# Redesigning a minibinder against a DUF3515 family protein

The binder covers a short helical stretch of its target and the loops around it, a surface that mixes small nonpolar side chains with a tryptophan and several polar and charged groups. The target is a DUF3515 family protein, or possibly one domain of it, from an unclassified Microbacterium.

Target sequence: MLMLAAAMVTGCTTTIALDPAPAANDPRCANVSVRLPDTIEGLKRQWTDAQATASWGNKAAILRCGVEAPSQTTLQCLTIKGVDWTVDATNSPQLRLTTSGRTPAAEAIVDTRILSADKVAAALASTLQQLQATTAGCATPTPTPSPADGQKSQ

Starting binder, 68 residues: QEELDDYTEEELEELLKAIDELEERASKSPSSYGEYSEEFRAEYKQIKKEVKKKRKERRERRKKEKQQ

Here is the predicted structure of the unmutated complex.
């Protein structure tokens, strides 16, 4: 009777406009795309018009697979359930989390008025294991003092 | 895929279902070009092929074991 209604919890009738990342066609991003969770913190996944992207809760969390790996590491680096992320707070209250040490990289853009970034990262962690760890992420962090870099926004 | 050796039958079925769902949604939304490129379509076909091969190998192994 209501079994079809449970399937509708994916929110498949809404299409979100996003832009694909530069390496969105990498086959490892296909492997990410098929493993993404149907919900994050109770918010439903929505379809997008950009390959290897996803939205939960009308862009409360956005995933884009195939982004450029972080080239400057003055940003904070976090490890959440085995996945390392750099954290960019330039566009607060949105946080941009980018996987570190994985090829290709993926980014999660989180509206912190709605979702906790660490919970979004935790919900995506198993899926992002599909992105091969190729270098040390947070295990070789930029030292807290970076006297030469001057690019920290703190 | 090498990780498919570690998937349970339920996980293999969920993976096939997820691929079928993505393919169906792409076909119903022609303006969703970025969701389903040729490279992605080829990778999805390869994943399905590998899953079906793994499930067939497991069925044959179980059939042989039941005969003992």
């Amino acid at each position: 009777m209501l079994m079809l209604a449970a399937a509708m919890v994916t929110g498949c009738t809404t299409t979100i406009a996003l832009d694909p990342a530069p390496a969105a066609n990498d086959p490892r991003c296909a492997n990410v795309s098929v493993r993404l969770p149907d919900t994050i913190e109770g918010l439903k996944r929505q379809w997008t018009d950009a390959q290897a992207t996803a939205s939960w809760g009308n862009k409360a969390a956005i995933l884009r697979c195939g982004v450029e790996a972080p080239s400057q590491t003055t940003l904070q680096c976090l490890t959440i359930k085995g996945v390392d992320w750099t954290v960019d707070a330039t566009n607060s209250p949105q946080l941009r989390l980018t996987t570190s040490g994985r090829t290709p990289a993926a980014e999660a853009i989180v509206d912190t008025r709605i979702l906790s970034a660490d919970k979004v990262a935790a919900a995506l962690a198993s899926t992002l294991q599909q992105l091969q760890a190729t270098t040390a992420g947070c295990a070789t962090p930029t030292p807290t003092p970076s006297p030469a870099d001057g690019q920290k926004s703190q | 895929q090498e990780e498919l050796d570690d998937y349970t039958e339920e996980e293999l079925e969920e993976l096939l279902k997820a691929i079928d769902e993505l393919e169906e949604r792409a076909s119903k939304s022609p303006s969703s070009y970025g969701e389903y490129s040729e490279e992605f379509r080829a990778e999805y076909k390869q994943i399905k092929k590998e899953v079906k091969k793994k499930r067939k190998e497991r069925r044959e192994r179980r059939k042989k074991e039941k005969q003992q």

Nothing here is measured by experiment: all structures and binding effects are computational predictions.

At the outset, the binder's first helix sets L15, A18, I19 and L22 against target V34, while L22 and R25 meet target W47. Its second helix brings F40, E43 and Y44 around target A30. From the opening loop, binder E3 and Y7 reach target R35. Each trial alters the incumbent, the best design so far, and is compared with it. All changes are in the binder.

## Trial 1: R25V

Engineered into the starting design, R25V is predicted to loosen binding. Arginine at this first-helix position lies against target W47, and with valine the binder has no reliable pose. A short, branched side chain probably cannot cover the indole ring as arginine does. R25 stays.

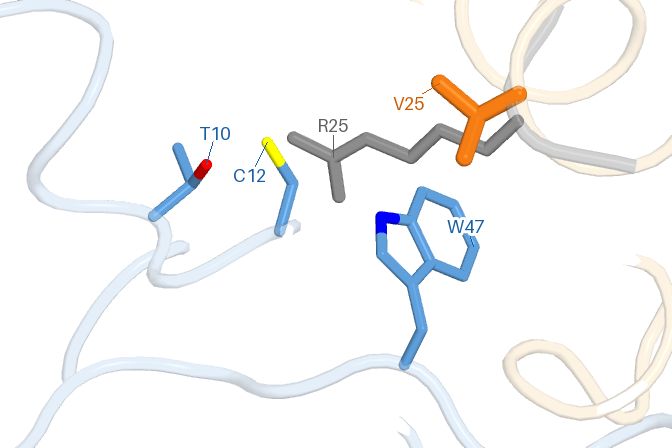
R25V laid onto the earlier pose near target T10, C12 and W47, with the old side chain gray, the new one orange and target residues blue. Only one of the repeated predictions is pictured each time, with dashes for its possible hydrogen bonds; the discussion ignores those that don't recur across predictions.

## Trial 2: E43R

For E43R, the computed call is worse. On the second helix, E43 rests on target P27 and A30 and hydrogen-bonds to N31. The arginine variant cannot be placed with confidence, perhaps because a longer, positive side chain cannot take over the carboxylate's role as an acceptor. E43 is retained.

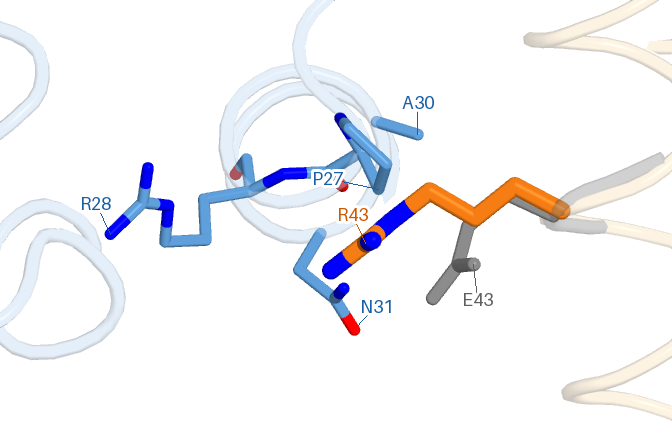
E43R superimposed on the earlier pose beside target P27, R28, A30 and N31.

## Trial 3: Y44H

Y44H leaves predicted binding about level with the incumbent. Like tyrosine, histidine on the second helix contacts target A30 and V34, and it adds hydrogen bonds to S33 and the A30 backbone. Binder F40 also gains target S33, and binder I47 gains target N31. Either ring seems adequate, and the extra contacts bring no clear advantage. Y44 remains.

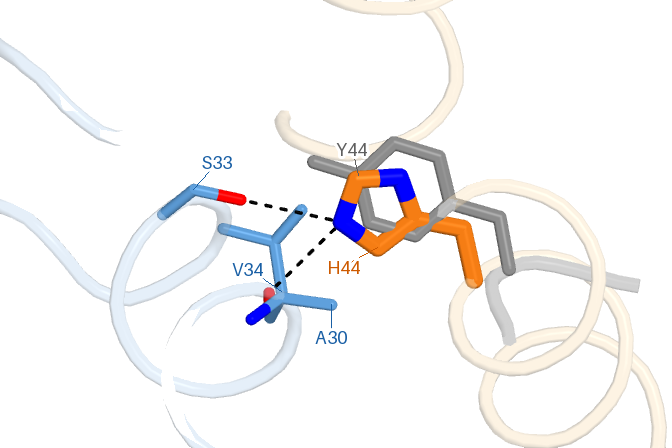
Y44H with target A30, S33 and V34.

## Trial 4: E3L and L15A

Together, E3L and L15A weaken predicted binding, and the pose becomes uncertain. Leucine cannot make the salt bridge from loop residue E3 to target R35. Alanine removes most of the side chain that L15 lays on target V34 and R35. Either loss could be responsible, and neither change is kept.

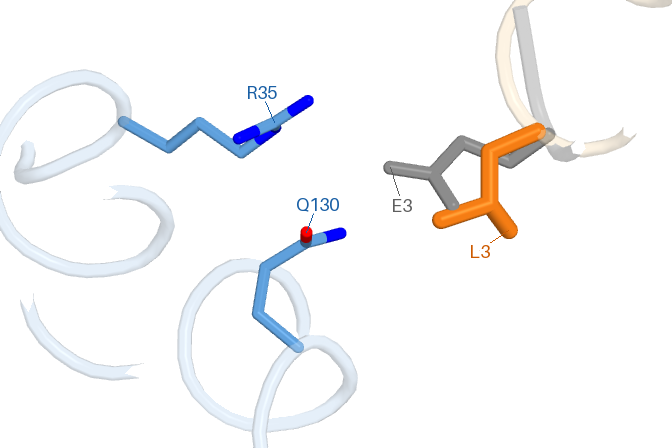
E3L laid onto the earlier pose near target R35 and Q130.

## Trial 5: I19V

The computed verdict on I19V is better. Valine, one carbon smaller, keeps the first helix in contact with target V34, while binder E43 and I47 gain packing against target N31. The smaller side chain may let the second helix settle more closely. This variant becomes the incumbent.

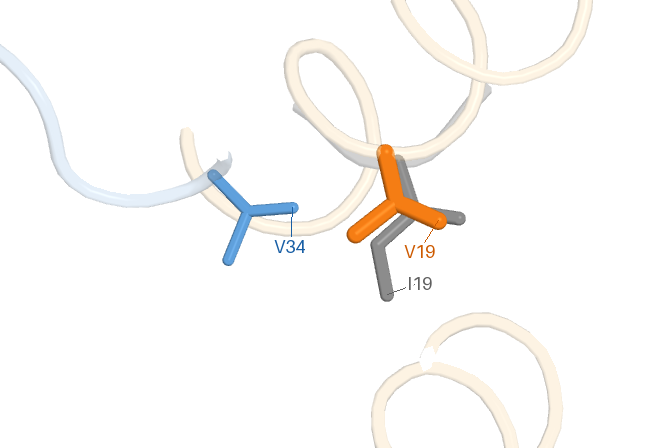
I19V beside target V34.

## Trial 6: L15H and F40L

L15H with F40L is a large predicted step back, leaving no dependable pose. Histidine puts a polar ring where leucine meets target V34 and R35. Leucine replaces the broad F40 ring, which spans target A24, N25, C29, A30, Q51 and A52. Both plausibly spoil nonpolar packing, but their shares cannot be separated. The pair is dropped.

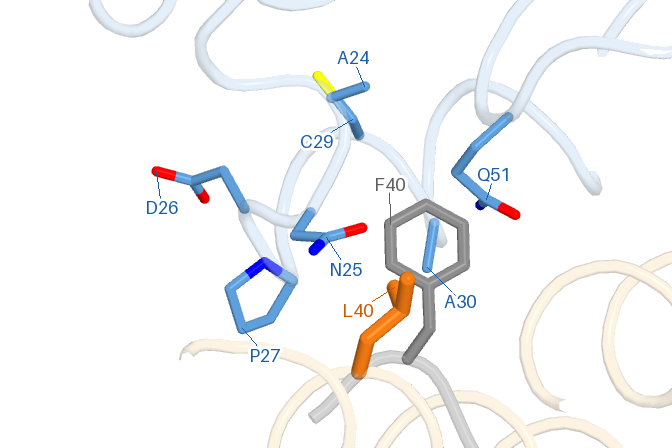
F40L among target A24, N25, D26, P27, C29, A30 and Q51.

## Trial 7: L4F and S29Y

Built into the incumbent, L4F and S29Y tighten modelled binding. In the opening loop, phenylalanine only grazes target R35, as leucine does. In the loop between the helices, S29 has no lasting contact, whereas tyrosine reaches target T15 and D49. Binder F40 gains target D26, although E3 loses a hydrogen bond to target Q130 and E43 leaves target P27. The tyrosine's reach is a plausible explanation, but it is not tested alone. Both changes are carried forward.

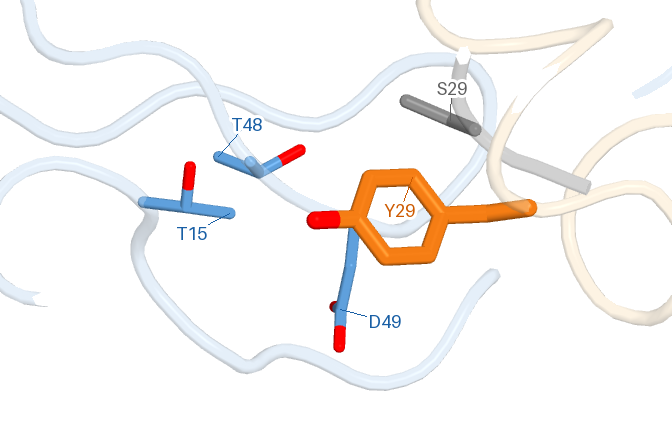
S29Y with target T15, T48 and D49.

## Trial 8: L22K and E35K

For L22K with E35K, the prediction is worse. Lysine 22 keeps leucine's contacts with target S33 and V34 but gives up W47. In the connecting loop, the backbone hydrogen bond from position 35 to target N25 disappears, and binder Y29 leaves target T15 and D49. These losses may outweigh a new contact between L15 and target R35. Neither lysine is adopted.

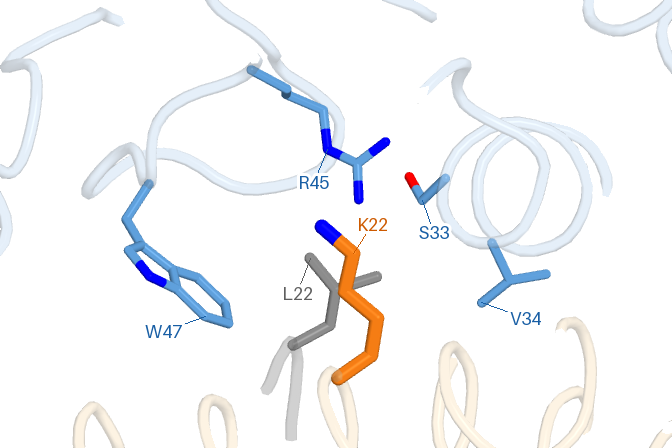
L22K near target S33, V34, R45 and W47.

## Trial 9: F4Y and F40S

F4Y with F40S falls far behind the incumbent in the prediction, and no trustworthy pose emerges. The first change adds a hydroxyl to a ring that hardly meets target R35. The second strips away the ring covering target N25, D26, C29, A30 and Q51. That makes F40S the likelier cause, though the pairing prevents proof. Both phenylalanines stay.

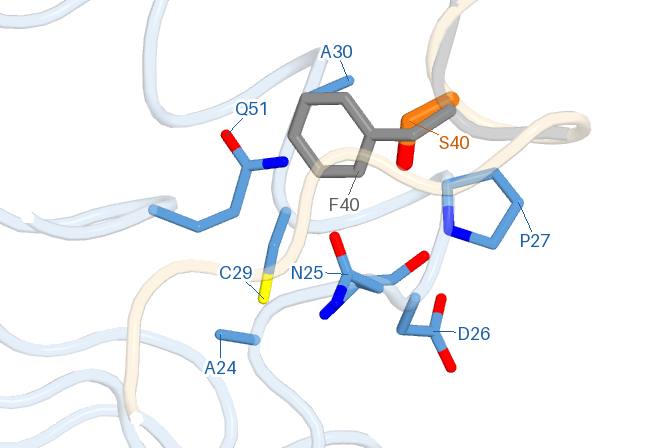
F40S placed on the earlier pose among target A24, N25, D26, P27, C29, A30 and Q51.

## Trial 10: K17Q

Introduced alone, K17Q preserves predicted binding. Neither lysine nor glutamine at this first-helix position makes a steady target contact, so the lost charge appears to matter little. The incumbent stands.

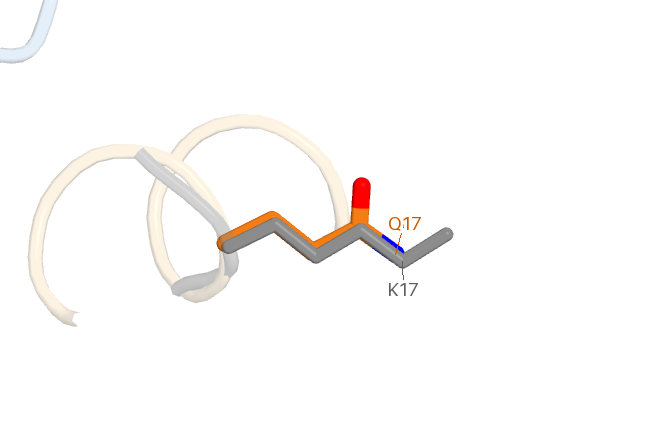
K17Q, with no target residue close enough to be drawn.

## Trial 11: E3D and L15I

The computed call on E3D with L15I is better. Position 3 now has no steady contact with either acid, and isoleucine packs against target V34 as leucine does. The gains lie elsewhere: binder F4 settles on target R35, S32 hydrogen-bonds to the backbone of target D49, and E43 regains target P27. A subtle reseating may be responsible, with neither change individually credited. Both enter the incumbent.

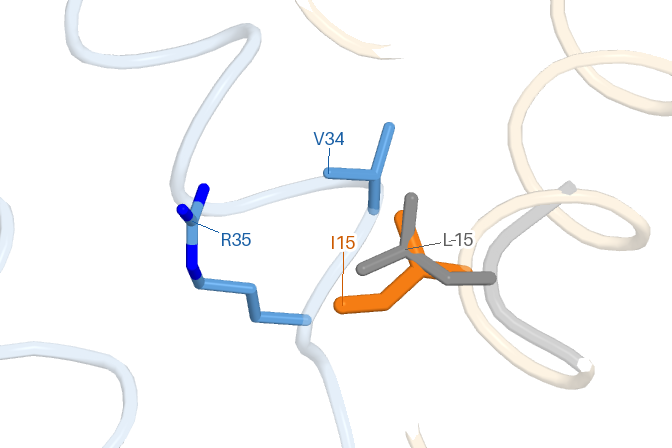
L15I beside target V34 and R35.

## Trial 12: E21R

E21R is a predicted regression. Both side chains lie against target W47 from the first helix. Binder S32 trades its hydrogen bond to the target D49 backbone for simple packing, while the E35 backbone gains a bond to target N25. These small exchanges do not clearly explain the result. E21 is kept.

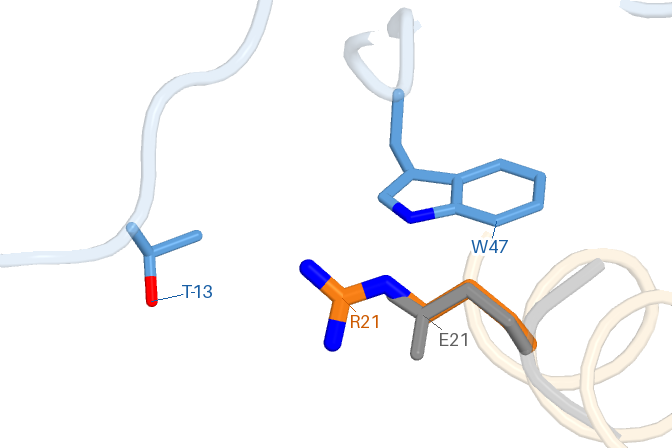
E21R near target T13 and W47.

## Trial 13: Y7E

Placed in the opening loop, Y7E is expected to loosen binding. Glutamate turns tyrosine's hydrogen bond with target R35 into a salt bridge. However, binder F4 leaves that arginine and Y29 leaves target T15 and D49, while I15 gains target R35 and I47 gains target A30. An exposed ion pair may be too little to repay the loss of the ring and the shifted packing. Y7 stays.

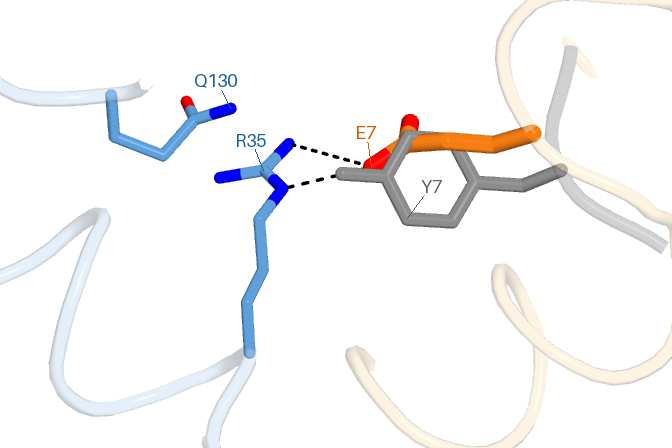
Y7E with target R35 and Q130.

## Trial 14: F4W

For F4W, the prediction shows little difference. Tryptophan lies against target R35 just as phenylalanine does, while binder A18 loses contact with target V34. The larger ring seems to offer nothing extra at this loop position, so F4 remains.

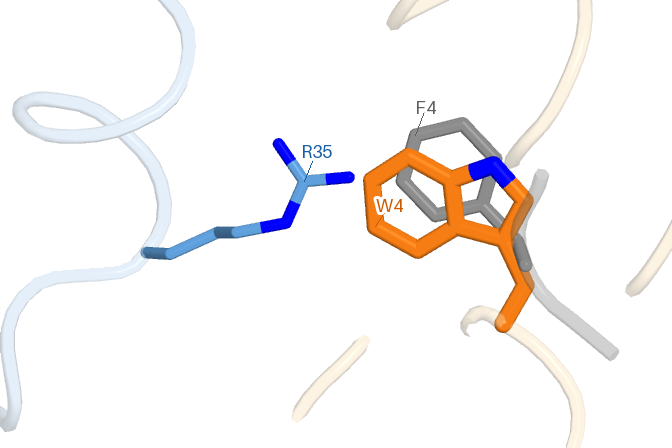
F4W beside target R35.

## Trial 15: I15E

I15E is a severe predicted regression, and the binder no longer has a convincing pose. Isoleucine covers target V34, where a carboxylate would probably shed water without gaining a suitable partner. This single change supports a need for nonpolar bulk, consistent with the earlier setbacks involving alanine and histidine. I15 is retained.

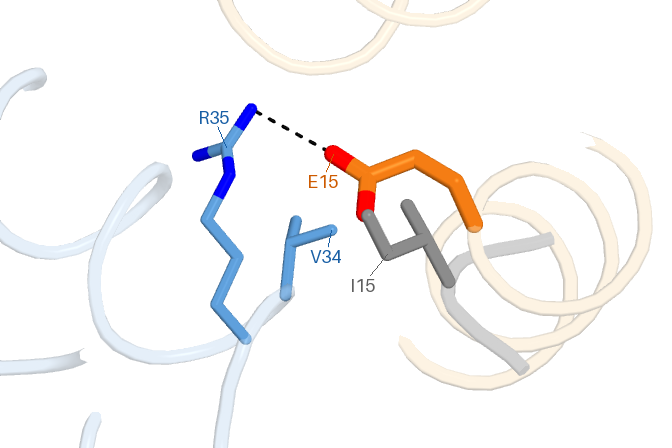
I15E near target V34 and R35.

## Trial 16: Y7K and S37Y

Combined, Y7K and S37Y loosen modelled binding. Lysine loses the hydrogen bond to target R35 and may be repelled by its charge. In the connecting loop, serine's glancing contact with target N25 becomes an equally faint one between tyrosine and target Q51. Position 7 is the more evident suspect, since glutamate there also does worse than tyrosine. Neither change is kept.

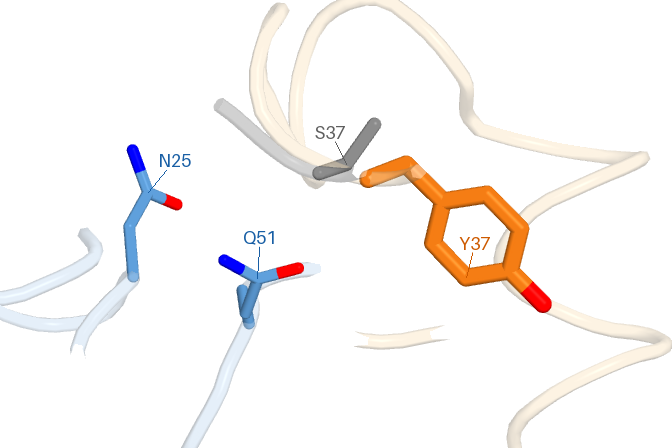
S37Y near target N25 and Q51.

## Trial 17: Y29M and I47V

The computed verdict on Y29M with I47V is about even. Methionine only brushes target D49 and loses tyrosine's contact with T15. On the second helix, valine keeps target V34 but gives up N31, and binder E43 leaves target P27. These contacts seem dispensable here, which cautions against crediting Y29 alone for trial 7. The incumbent is unchanged.

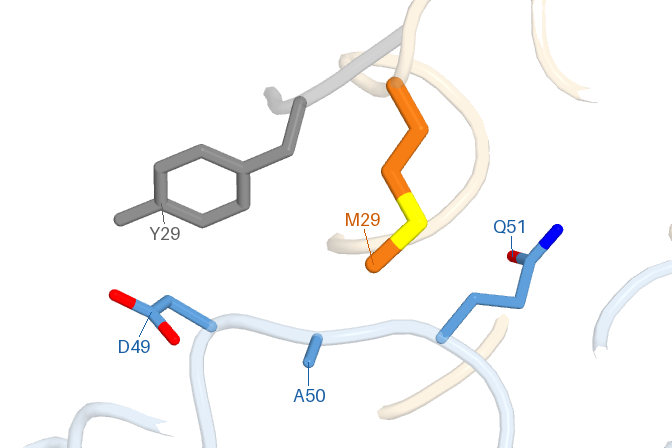
Y29M with the old binder laid onto the new pose, near target D49, A50 and Q51.

## Trial 18: L22T and R25E

L22T with R25E is predicted to be far worse than the incumbent, with no well-defined pose. Threonine shortens the side chain spanning target S33, V34 and W47. Glutamate replaces an arginine that covers target W47 and hydrogen-bonds to T15. The setback with R25V makes the lost arginine a reasonable suspect, although threonine may contribute. Both are discarded.

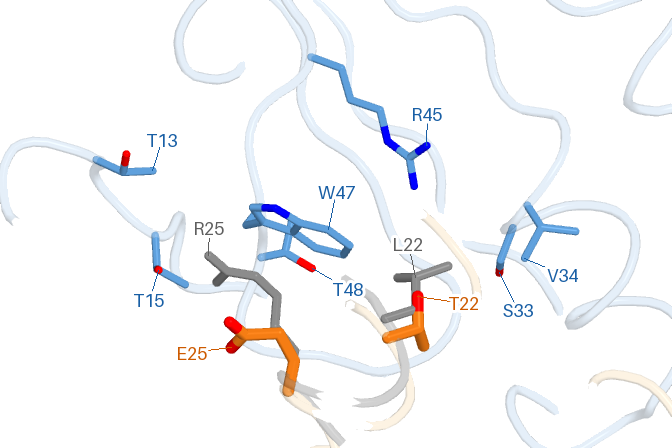
R25E and L22T near target T13, T15, S33, V34, R45, W47 and T48.

## Trial 19: L22E

Engineered into the incumbent, L22E tightens predicted binding. Glutamate exchanges leucine's packing on target S33, V34 and W47 for a salt bridge with target R45. Binder E24 now meets target W47. Binder R25 gains target T48, loses its bond to T15 and comes close to the like-charged R45. The new ion pair probably drives the gain, and neither lysine nor threonine could supply it. L22E is carried forward.

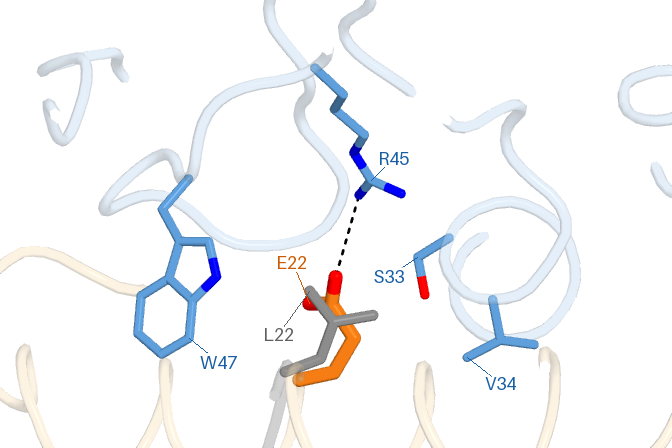
L22E with target S33, V34, R45 and W47.

## The resulting design

The best design overall is that of trial 19, carrying E3D, L4F, L15I, I19V, L22E and S29Y. Its predicted binding is far better than that of the starting design, and its interface is modelled with confidence.

Final sequence: QEDFDDYTEEELEEILKAVDEEEERASKYPSSYGEYSEEFRAEYKQIKKEVKKKRKERRERRKKEKQQ

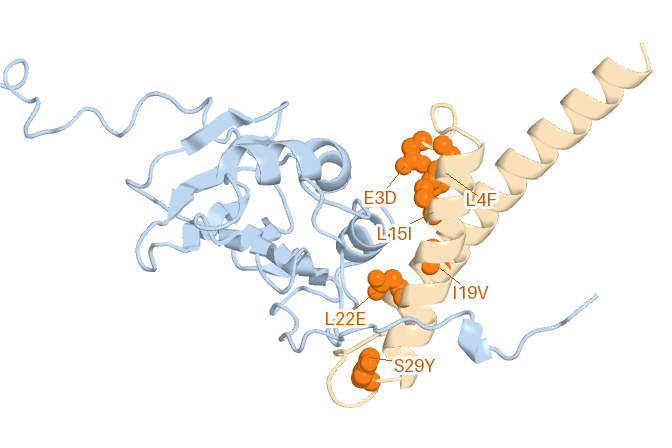
The whole final complex, with the target pale blue, the binder pale orange and side chains that differ from the start as orange spheres.

## What this target asks of a binder

The predictions favor aliphatic cover for target V34, with isoleucine or leucine at binder position 15 and the compact valine at 19. Around target A30, they favor keeping F40, although its replacements are tested only in pairs, and E43, which hydrogen-bonds to target N31. Tyrosine and histidine serve about equally at position 44.

Near target W47, the preferred arrangement is E21 and R25 against the ring, with E22 paired to target R45. At target R35, the predictions favor tyrosine at binder position 7, with phenylalanine or tryptophan at 4. The binder's connecting loop, from S32 to S37, adds hydrogen bonds to target N25, D49 and Q51, many through backbone atoms. Positions 17, 29 and 47 appear more forgiving.

The predictions argue against a small or polar residue at 15, a smaller side chain at 40, replacing R25, and arginine at 21 or 43. They also show that charge must be judged in its setting: glutamate is favored at 22, yet disfavored at 7, even though it forms a salt bridge with a target arginine in both places.